The binder covers a surface of a DUF1579 domain-containing protein, from a Flavobacteriales bacterium, where strands bearing hydrophobic side chains are bordered by loops rich in acidic and polar residues.

Target sequence: MDDTLILPDRLDTCMLHGFVPALHAHYLVCFAGDELNTLELVDARTGARMDLPYTFENGFQGVAVSPGSEQVLFFSSYDIPSWEAWYDHRADLITYHLTPGKGLAGMRTGHTFETGRFSIEEVVWVDDRSVAMKVYFGDQPDEVNAEKYTYLRVLLP

The starting design was an 89-residue minibinder: MRRLLSRFFRFRVREIQIRGNRIRITVELNDDGDFYLVLEYDPDDLRNVYYEIYDGDRLLEEGYVNGRYKKRNPIGILRYILEEFDRRL

Folding the sequences together gives this model.
């Protein structure tokens, strides 16, 4: 199971964030200069890449595939509310519909969503059309302040 | 020099190794590649990200950081490690 992932020169500022089994793809965080990053998916067999359509500061990123593998959700989330000139929301989410067996090539645009008031710690699909979100307002709770997390259920189209 | 690098945060990934459930990334911090950092972590549990900082063959520092708290992706963790290293100069 040990392997070495060699990225093309133009991806030599990308770090492996994880693997998405339903897509058979690596999930990379790439430095875009200053304090900004982008997200990339790379097919683990072919090396084909797909850029996700947003740029973010050094925050938390996550991915969650629905139970039936009908959708995938990606999110980026920040601890500190955006300074008024650069950010007006605390997290971004994007969904894609999946095509069985097609990997990245079968991803079809779903929905985008911006939070205005809360950051996201975790997202778990309840079914193929809704998620439970563990969120917080203000500073990220530490281990002794876990009661400050709020849990939301969100219906997705 | 390191303060300048922190202000204009720059790096080049030399290598990414997948070792079981852990990821090990070698990151060059200067043009010559002899000042470099190694990150090692479980992508499913970033609470204990291991790092080493080298000058050539000399290990300058090693330790752990909690990547789930305040710094939540490998690039953000790298930036945090370098900022803390620079502060202790």
């Amino acid at each position: 199971m040990d392997d070495t992932l060699i990225l093309p020169d133009r991806l030599d500022t990308c770090m492996l964030h994880g693997f998405v089994p339903a897509l058979h793809a690596h999930y990379l965080v790439c430095f875009a200069g200053d304090e900004l990053n982008t997200l990339e998916l790379v097919d683990a067999r072919t090396g084909a890449r797909m850029d996700l359509p947003y740029t973010f500061e050094n925050g938390f990123q996550g991915v969650a595939v629905s139970p039936g593998s009908e959708q995938v959700l990606f999110f980026s989330s920040y601890d500190i509310p955006s300074w008024e000139a650069w950010y007006d929301h605390r997290a971004d989410l994007i969904t894609y519909h999946l095509t069985p067996g097609k990997g990245l090539a079968g991803m079809r645009t779903g929905h985008t969503f911006e939070t205005g008031r809360f950051s996201i710690e975790e997202v778990v699909w309840v079914d193929d059309r809704s998620v439970a979100m563990k969120v917080y307002f203000g500073d990220q709770p530490d281990e002794v302040n876990a009661e400050k997390y709020t849990y939301l259920r969100v219906l997705l189209p | 020099m390191r303060r300048l690098l922190s202000r204009f945060f720059r790096f080049r990934v030399r290598e990414i190794q997948i070792r079981g459930n852990r990821i090990r990334i070698t990151v060059e911090l200067n043009d010559d590649g002899d000042f470099y950092l190694v990150l090692e972590y479980d992508p499913d549990d970033l609470r204990n990200v291991y790092y080493e900082i080298y000058d050539g063959d000399r290990l300058l520092e090693e330790g752990y950081v909690n990547g789930r708290y305040k710094k939540r992706n490998p690039i953000g963790i790298l930036r945090y490690i370098l900022e803390e290293f620079d502060r202790r100069l």

All structures and effects here were computed by comparing predicted complexes, and none was measured. Each candidate was made from the template, the best design so far, and judged against it.

## Candidate 1: I25K/I75R

Binder I25, in the second strand, lay against target M15, while I75, in the helix, touched target M15, V29, C30 and F31. Computed binding went down sharply. No reliable complex emerged, probably because two positive charges suited this nonpolar patch poorly.

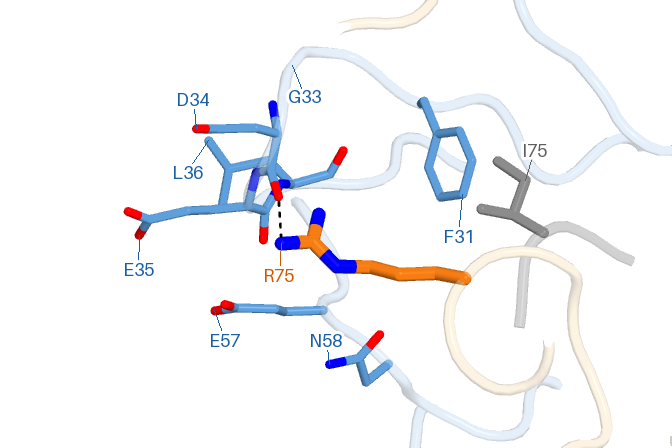
I75R near target F31, D34 and E35, with the old side chain gray, the new one orange and target residues blue. Each close-up shows one of several predicted models, with close polar atoms joined by dashes; the text goes by what most predictions agree on, which may be fewer bonds.

## Candidate 2: I25K/L46F

The same change over target M15 was paired with one at binder L46, which grazed target H17. Predicted binding was greatly reduced, and the binder's placement became uncertain. Burying a lysine was the likely cost, though it was never tested alone.

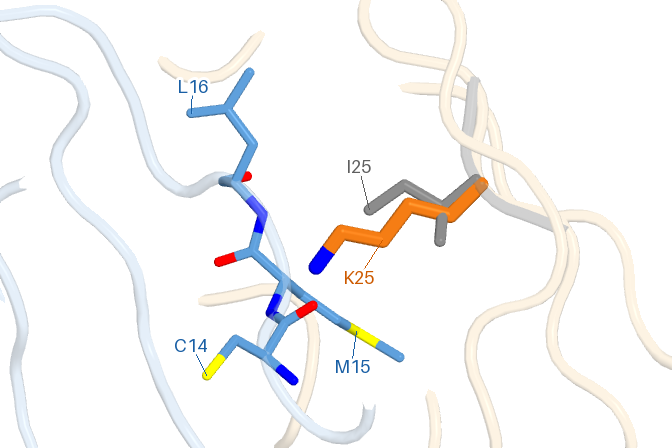
I25K laid onto the template's pose, beside target C14, M15 and L16.

## Candidate 3: F9P/I75V

Binder F9, in a loop, rested on target F31, as did I75. This pair reduced predicted binding and left no dependable pose. Both new side chains were smaller, which may have left too little cover over F31 in this template.

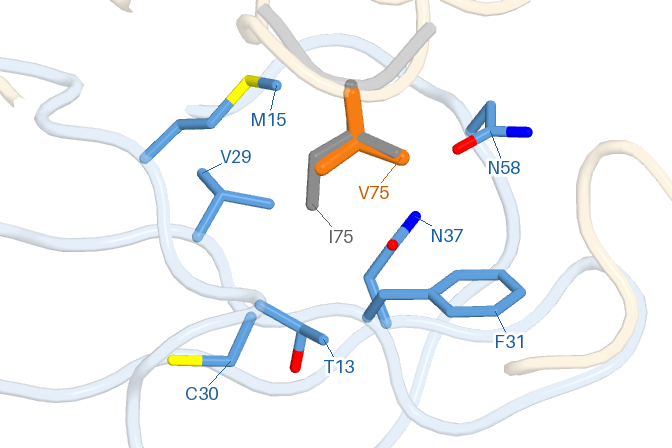
I75V laid onto the template's pose, facing target M15, V29 and F31.

## Candidate 4: K71R/I75V

Binder K71, in the loop before the helix, had no stable target contact, whereas I75 sat on the hydrophobic patch. Computed binding fell steeply. Both changes were chemically mild, and there were no trustworthy contacts to explain the fall.

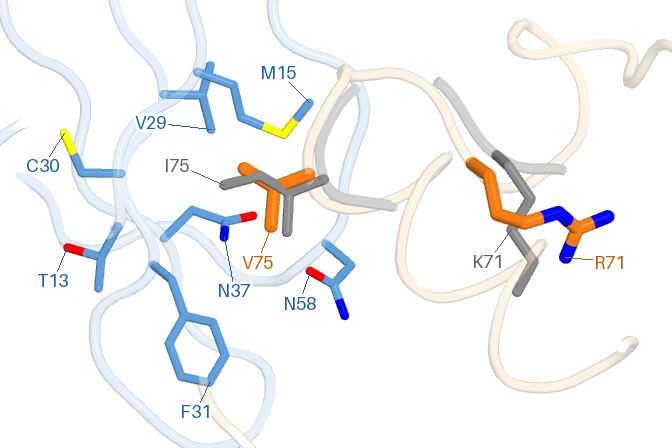
K71R/I75V, with target M15, V29, C30 and F31.

## Candidate 5: V13I/L78V

Binder V13, in the first strand, touched target D12 and shared a backbone hydrogen bond with it, while L78 reached target M15 from the helix. Predicted binding was much reduced. The complex could not be modelled confidently, which hinted that side-chain size mattered at one or both positions.

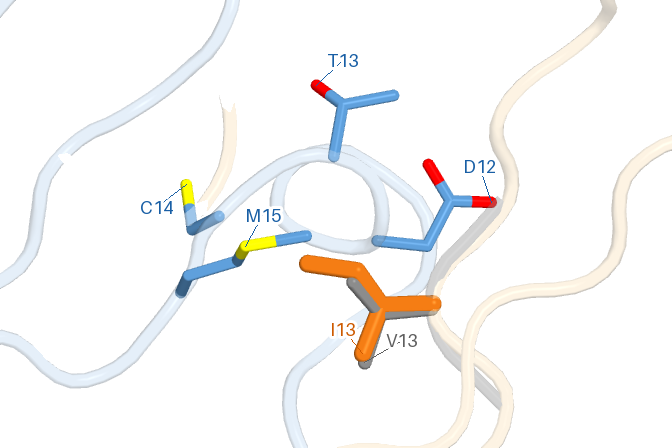
V13I laid onto the template's pose, alongside target D12, T13 and M15.

## Candidate 6: I23V/Y69R

Binder I23 leaned on target L16, and binder Y69 on target Q140. Computed binding went far down, so the starting design remained the template. No clear pose formed; either a shorter reach toward L16 or the loss of the aromatic ring could have been responsible.

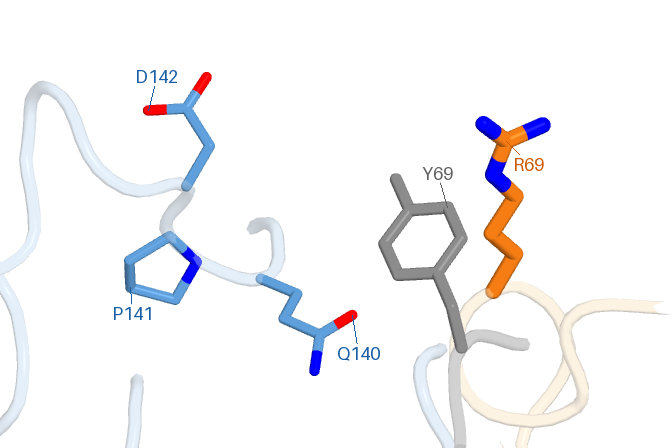
Y69R beside target Q140, P141 and D142.

## Candidate 7: I25Q/K71R

Binder I25 contacted target M15, while K71 had no lasting partner. Predicted binding was improved, and this candidate became the template.

Q25 lay against target M15 and L16 and hydrogen-bonded to the L16 backbone. Glutamine can satisfy an exposed backbone group without bringing lysine's charge into a nonpolar site. R71 formed a salt bridge with target E121, hydrogen-bonded to the backbone of target G59, F60 and I120, and touched target F60, D79 and Q140. Either change, or both, may have supplied the gain.

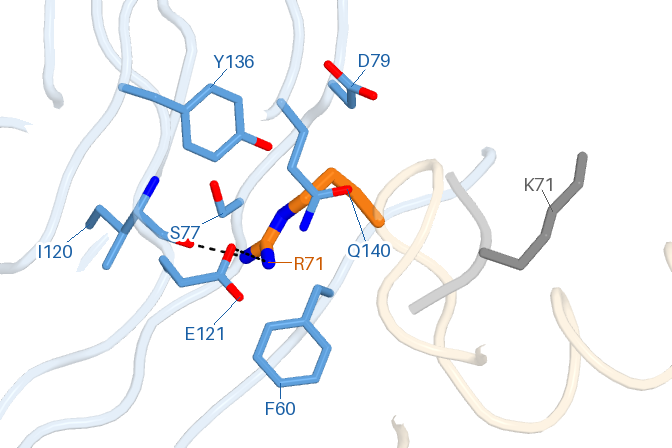
K71R among target F60, D79, E121 and Q140, with the old binder laid onto the new pose.

## Candidate 8: F9P/E61D

Binder F9 now only brushed target F31, and binder E61, in the fifth strand, made no consistent contact. Computed binding went up, and both changes were carried forward.

Neither new residue engaged the target steadily. Elsewhere, binder F11 gained a backbone hydrogen bond with target T13, binder N73 regained packing against target Q61, and binder I75 lost touch with target N37. Proline restricts the backbone and may have steadied the loop near F11, although candidate 3 suggested that any benefit depended on context.

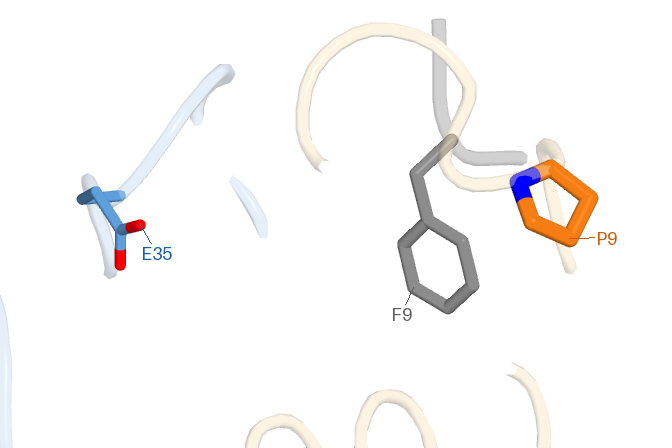
F9P, with target E35.

## Candidate 9: V13M/N73T

In this template, binder V13 paired its backbone with target L11 and nestled against L11 and M15. Binder N73 touched target V29 and Q61, hydrogen-bonding to Q61 and the G59 backbone. A large drop in computed binding followed, with no credible pose. Methionine may have been too long for its site, or threonine unable to reproduce asparagine's hydrogen bonds.

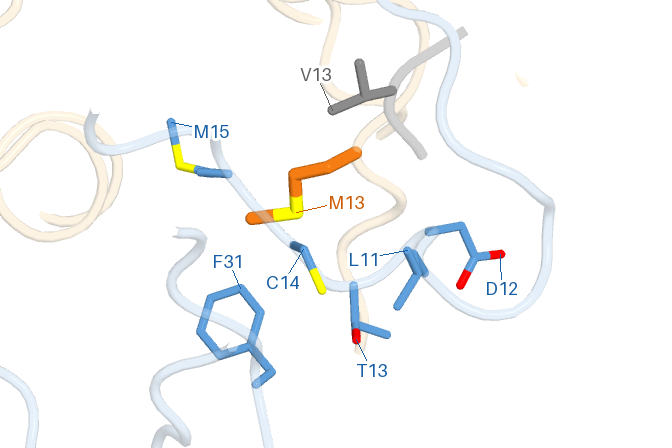
V13M near target L11, M15 and F31.

## Candidate 10: L5I/Y41R/R68K/P74I

Binder L5 had no regular contact, and Y41 hydrogen-bonded to the backbone of target L16. Binder R68 made a salt bridge with target E121 and a backbone hydrogen bond to Q140, while P74 lay on target M15, H17 and V29. Predicted binding was strongly reduced.

The binder shifted. I5 stayed free, R41 bonded to the backbone of target H17, K68 traded target E121 for E143, and I74 lacked the H17 contact. Backbone pairing with target L11 and T13 was lost, which plausibly outweighed the bonds gained elsewhere, but no single change could be blamed.

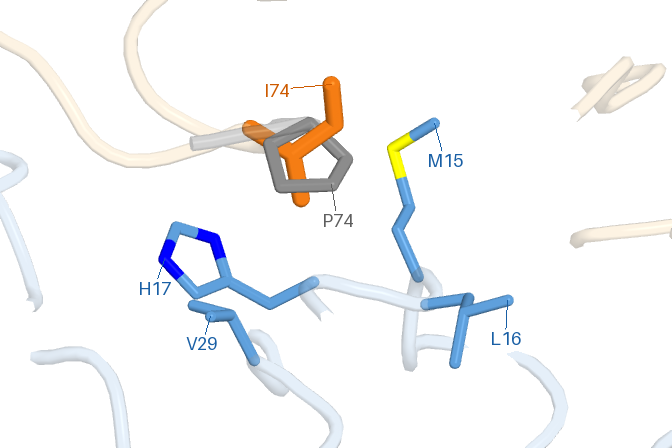
P74I against target M15, H17 and V29.

## Candidate 11: V13F/I16M

Binder V13 fitted against target L11 and M15, and binder I16 against target L11 and L16. Computed binding dropped heavily, leaving the pose unresolved. Isoleucine, methionine and phenylalanine at position 13 had each accompanied a large loss, suggesting limited room, although each came with a second change.

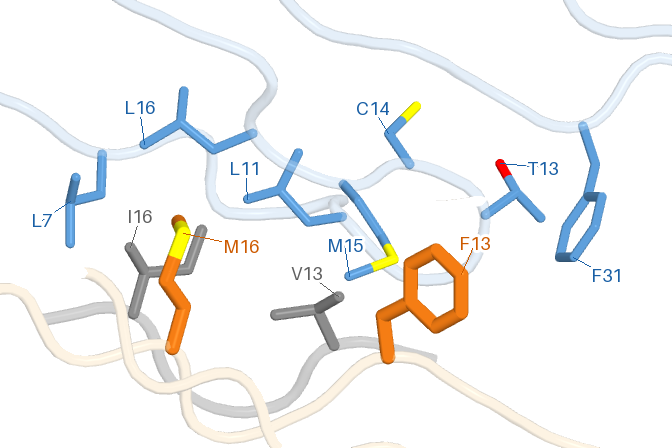
V13F/I16M beside target L7, L11, M15 and L16.

## Candidate 12: Q25M/Y69K

Binder Q25 touched target M15 and L16 and bonded to the L16 backbone, while Y69 just reached target Q140. Predicted binding was reduced. M25 kept both packing contacts and K69 still skimmed Q140, so the missing hydrogen bond was the likeliest cause.

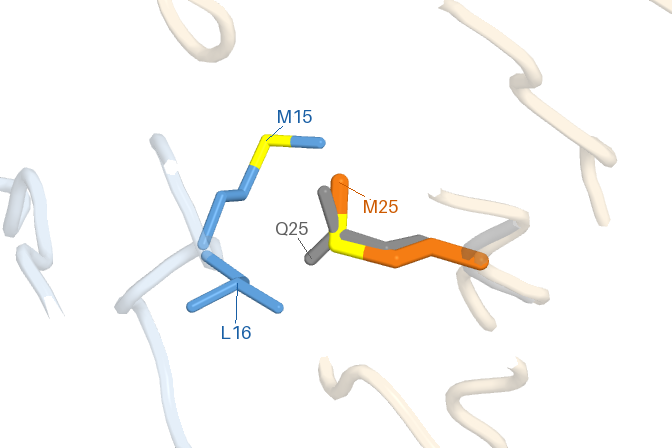
Q25M over target M15 and L16.

## Candidate 13: R12G/R68D

Binder R12 lightly touched target L11, D12 and T13, and R68 engaged target E121 and Q140. Computed binding went down.

G12 made no stable contact, and D68 put a negative charge beside target E121. The binder's first strand gained contacts with target residues 3 to 5, while F11 lost its bond to target T13 and its packing on M15. Charge repulsion and glycine's flexibility may both have contributed.

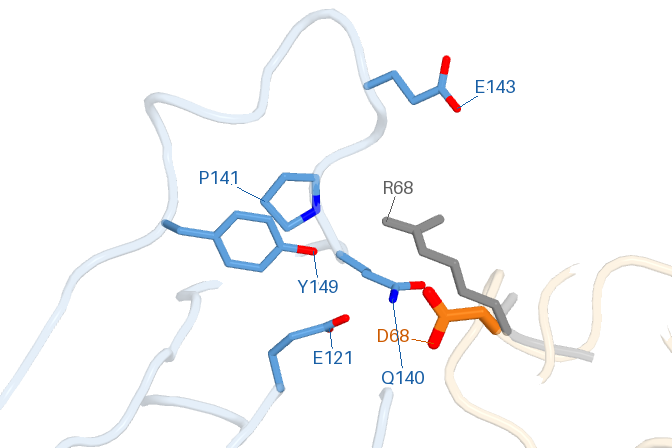
R68D near target E121, Q140 and E143.

## Candidate 14: L5F/F8M/N48E/I75V

Binder L5 and N48 had no steady partners, F8 lay on target F31, and I75 covered target M15, V29, C30 and F31. Together the changes improved predicted binding, and all four entered the template.

F5 and E48 remained unengaged, M8 kept the F31 contact, and V75 retained all but C30. Binder P74 lost target V29. These contacts did not explain the gain. Valine at position 75, part of two earlier losses, was at least tolerated in this setting.

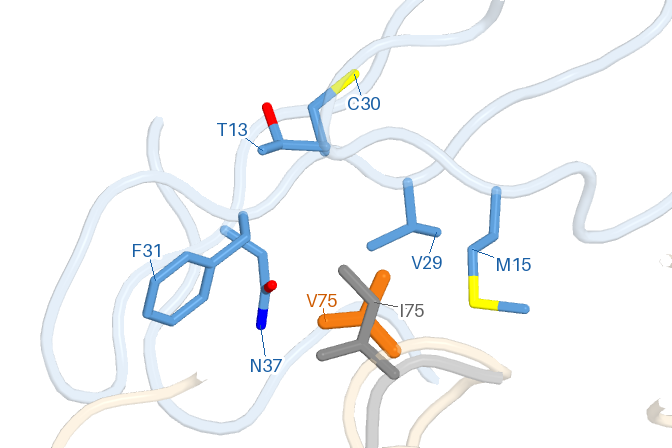
I75V facing target M15, V29, C30 and F31.

## Candidate 15: L39M/Y69K

Binder L39, in the third strand, scarcely reached target M15, and Y69 now rested on target Q140 and D142. Predicted binding was essentially unchanged, and the template was kept. M39 settled onto M15 and binder N73 gained a hydrogen bond to target N37, but K69 only grazed Q140. Gains and losses may have cancelled.

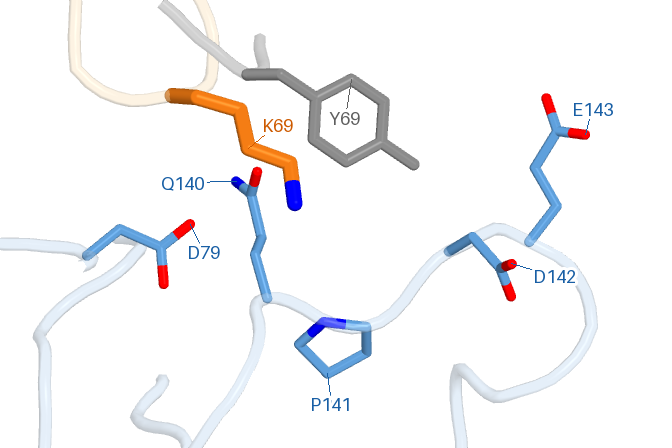
Y69K beside target Q140, D142 and E143.

## Candidate 16: Q25S/Y69R

Binder Q25 spanned target M15 and L16, bonding to the latter's backbone, and Y69 covered target Q140 and D142. Computed binding declined.

S25 lost the hydrogen bond and hardly met M15, and R69 only skimmed target Q140 to D142. Binder V27 gained contact with M15 as L78 lost it. Serine was probably too short, and arginine may have been a poor substitute for tyrosine's ring.

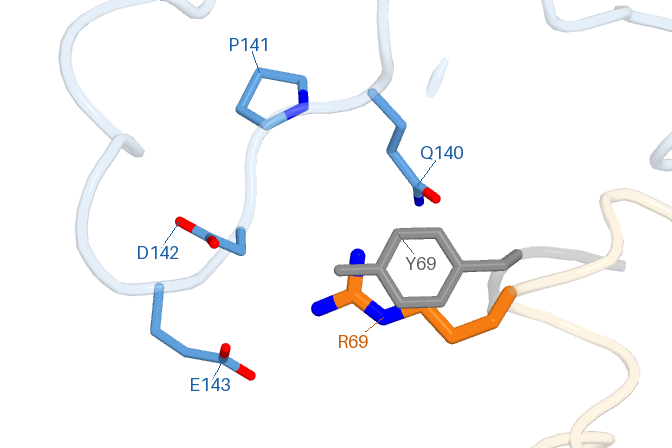
Y69R alongside target Q140, P141, D142 and E143.

## The resulting design

Candidate 14 was the best overall. It carried L5F/F8M/F9P/I25Q/N48E/E61D/K71R/I75V, its interface was confidently modelled, and its predicted binding was greatly improved over the start.

Final sequence: MRRLFSRMPRFRVREIQIRGNRIRQTVELNDDGDFYLVLEYDPDDLREVYYEIYDGDRLLDEGYVNGRYKRRNPVGILRYILEEFDRRL

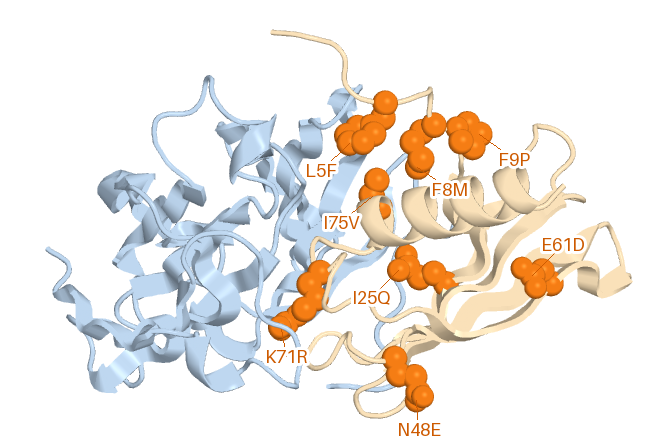
The final complex, with the target pale blue, the binder pale orange and side chains that differ from the start as orange spheres.

## What this target wants

The predictions favored close nonpolar cover of target M15, L16, V29 and F31, supplied by binder M8, F11, V13, I16, I23, P74, V75 and L78. Around it they favored hydrogen bonds to the target's backbone, from the main chain of binder F11 and V13 and from Q25, Y41 and R79. Glutamine appeared to suit position 25 because it both packed and bonded.

In the binder loop facing target E121 and Q140, the preferred designs had arginine at 68 and 71, tyrosine at 69 and asparagine at 73, although the salt bridges seen earlier were not steady features of the final complex.

The predictions disfavored designs with positive charge at binder positions 25 or 75, an acid at 68, anything larger than valine at 13, or shortened side chains at 23 and 78. Because changes always came in groups, these preferences remain inferences, and even a mild change is best judged in the template that will carry it.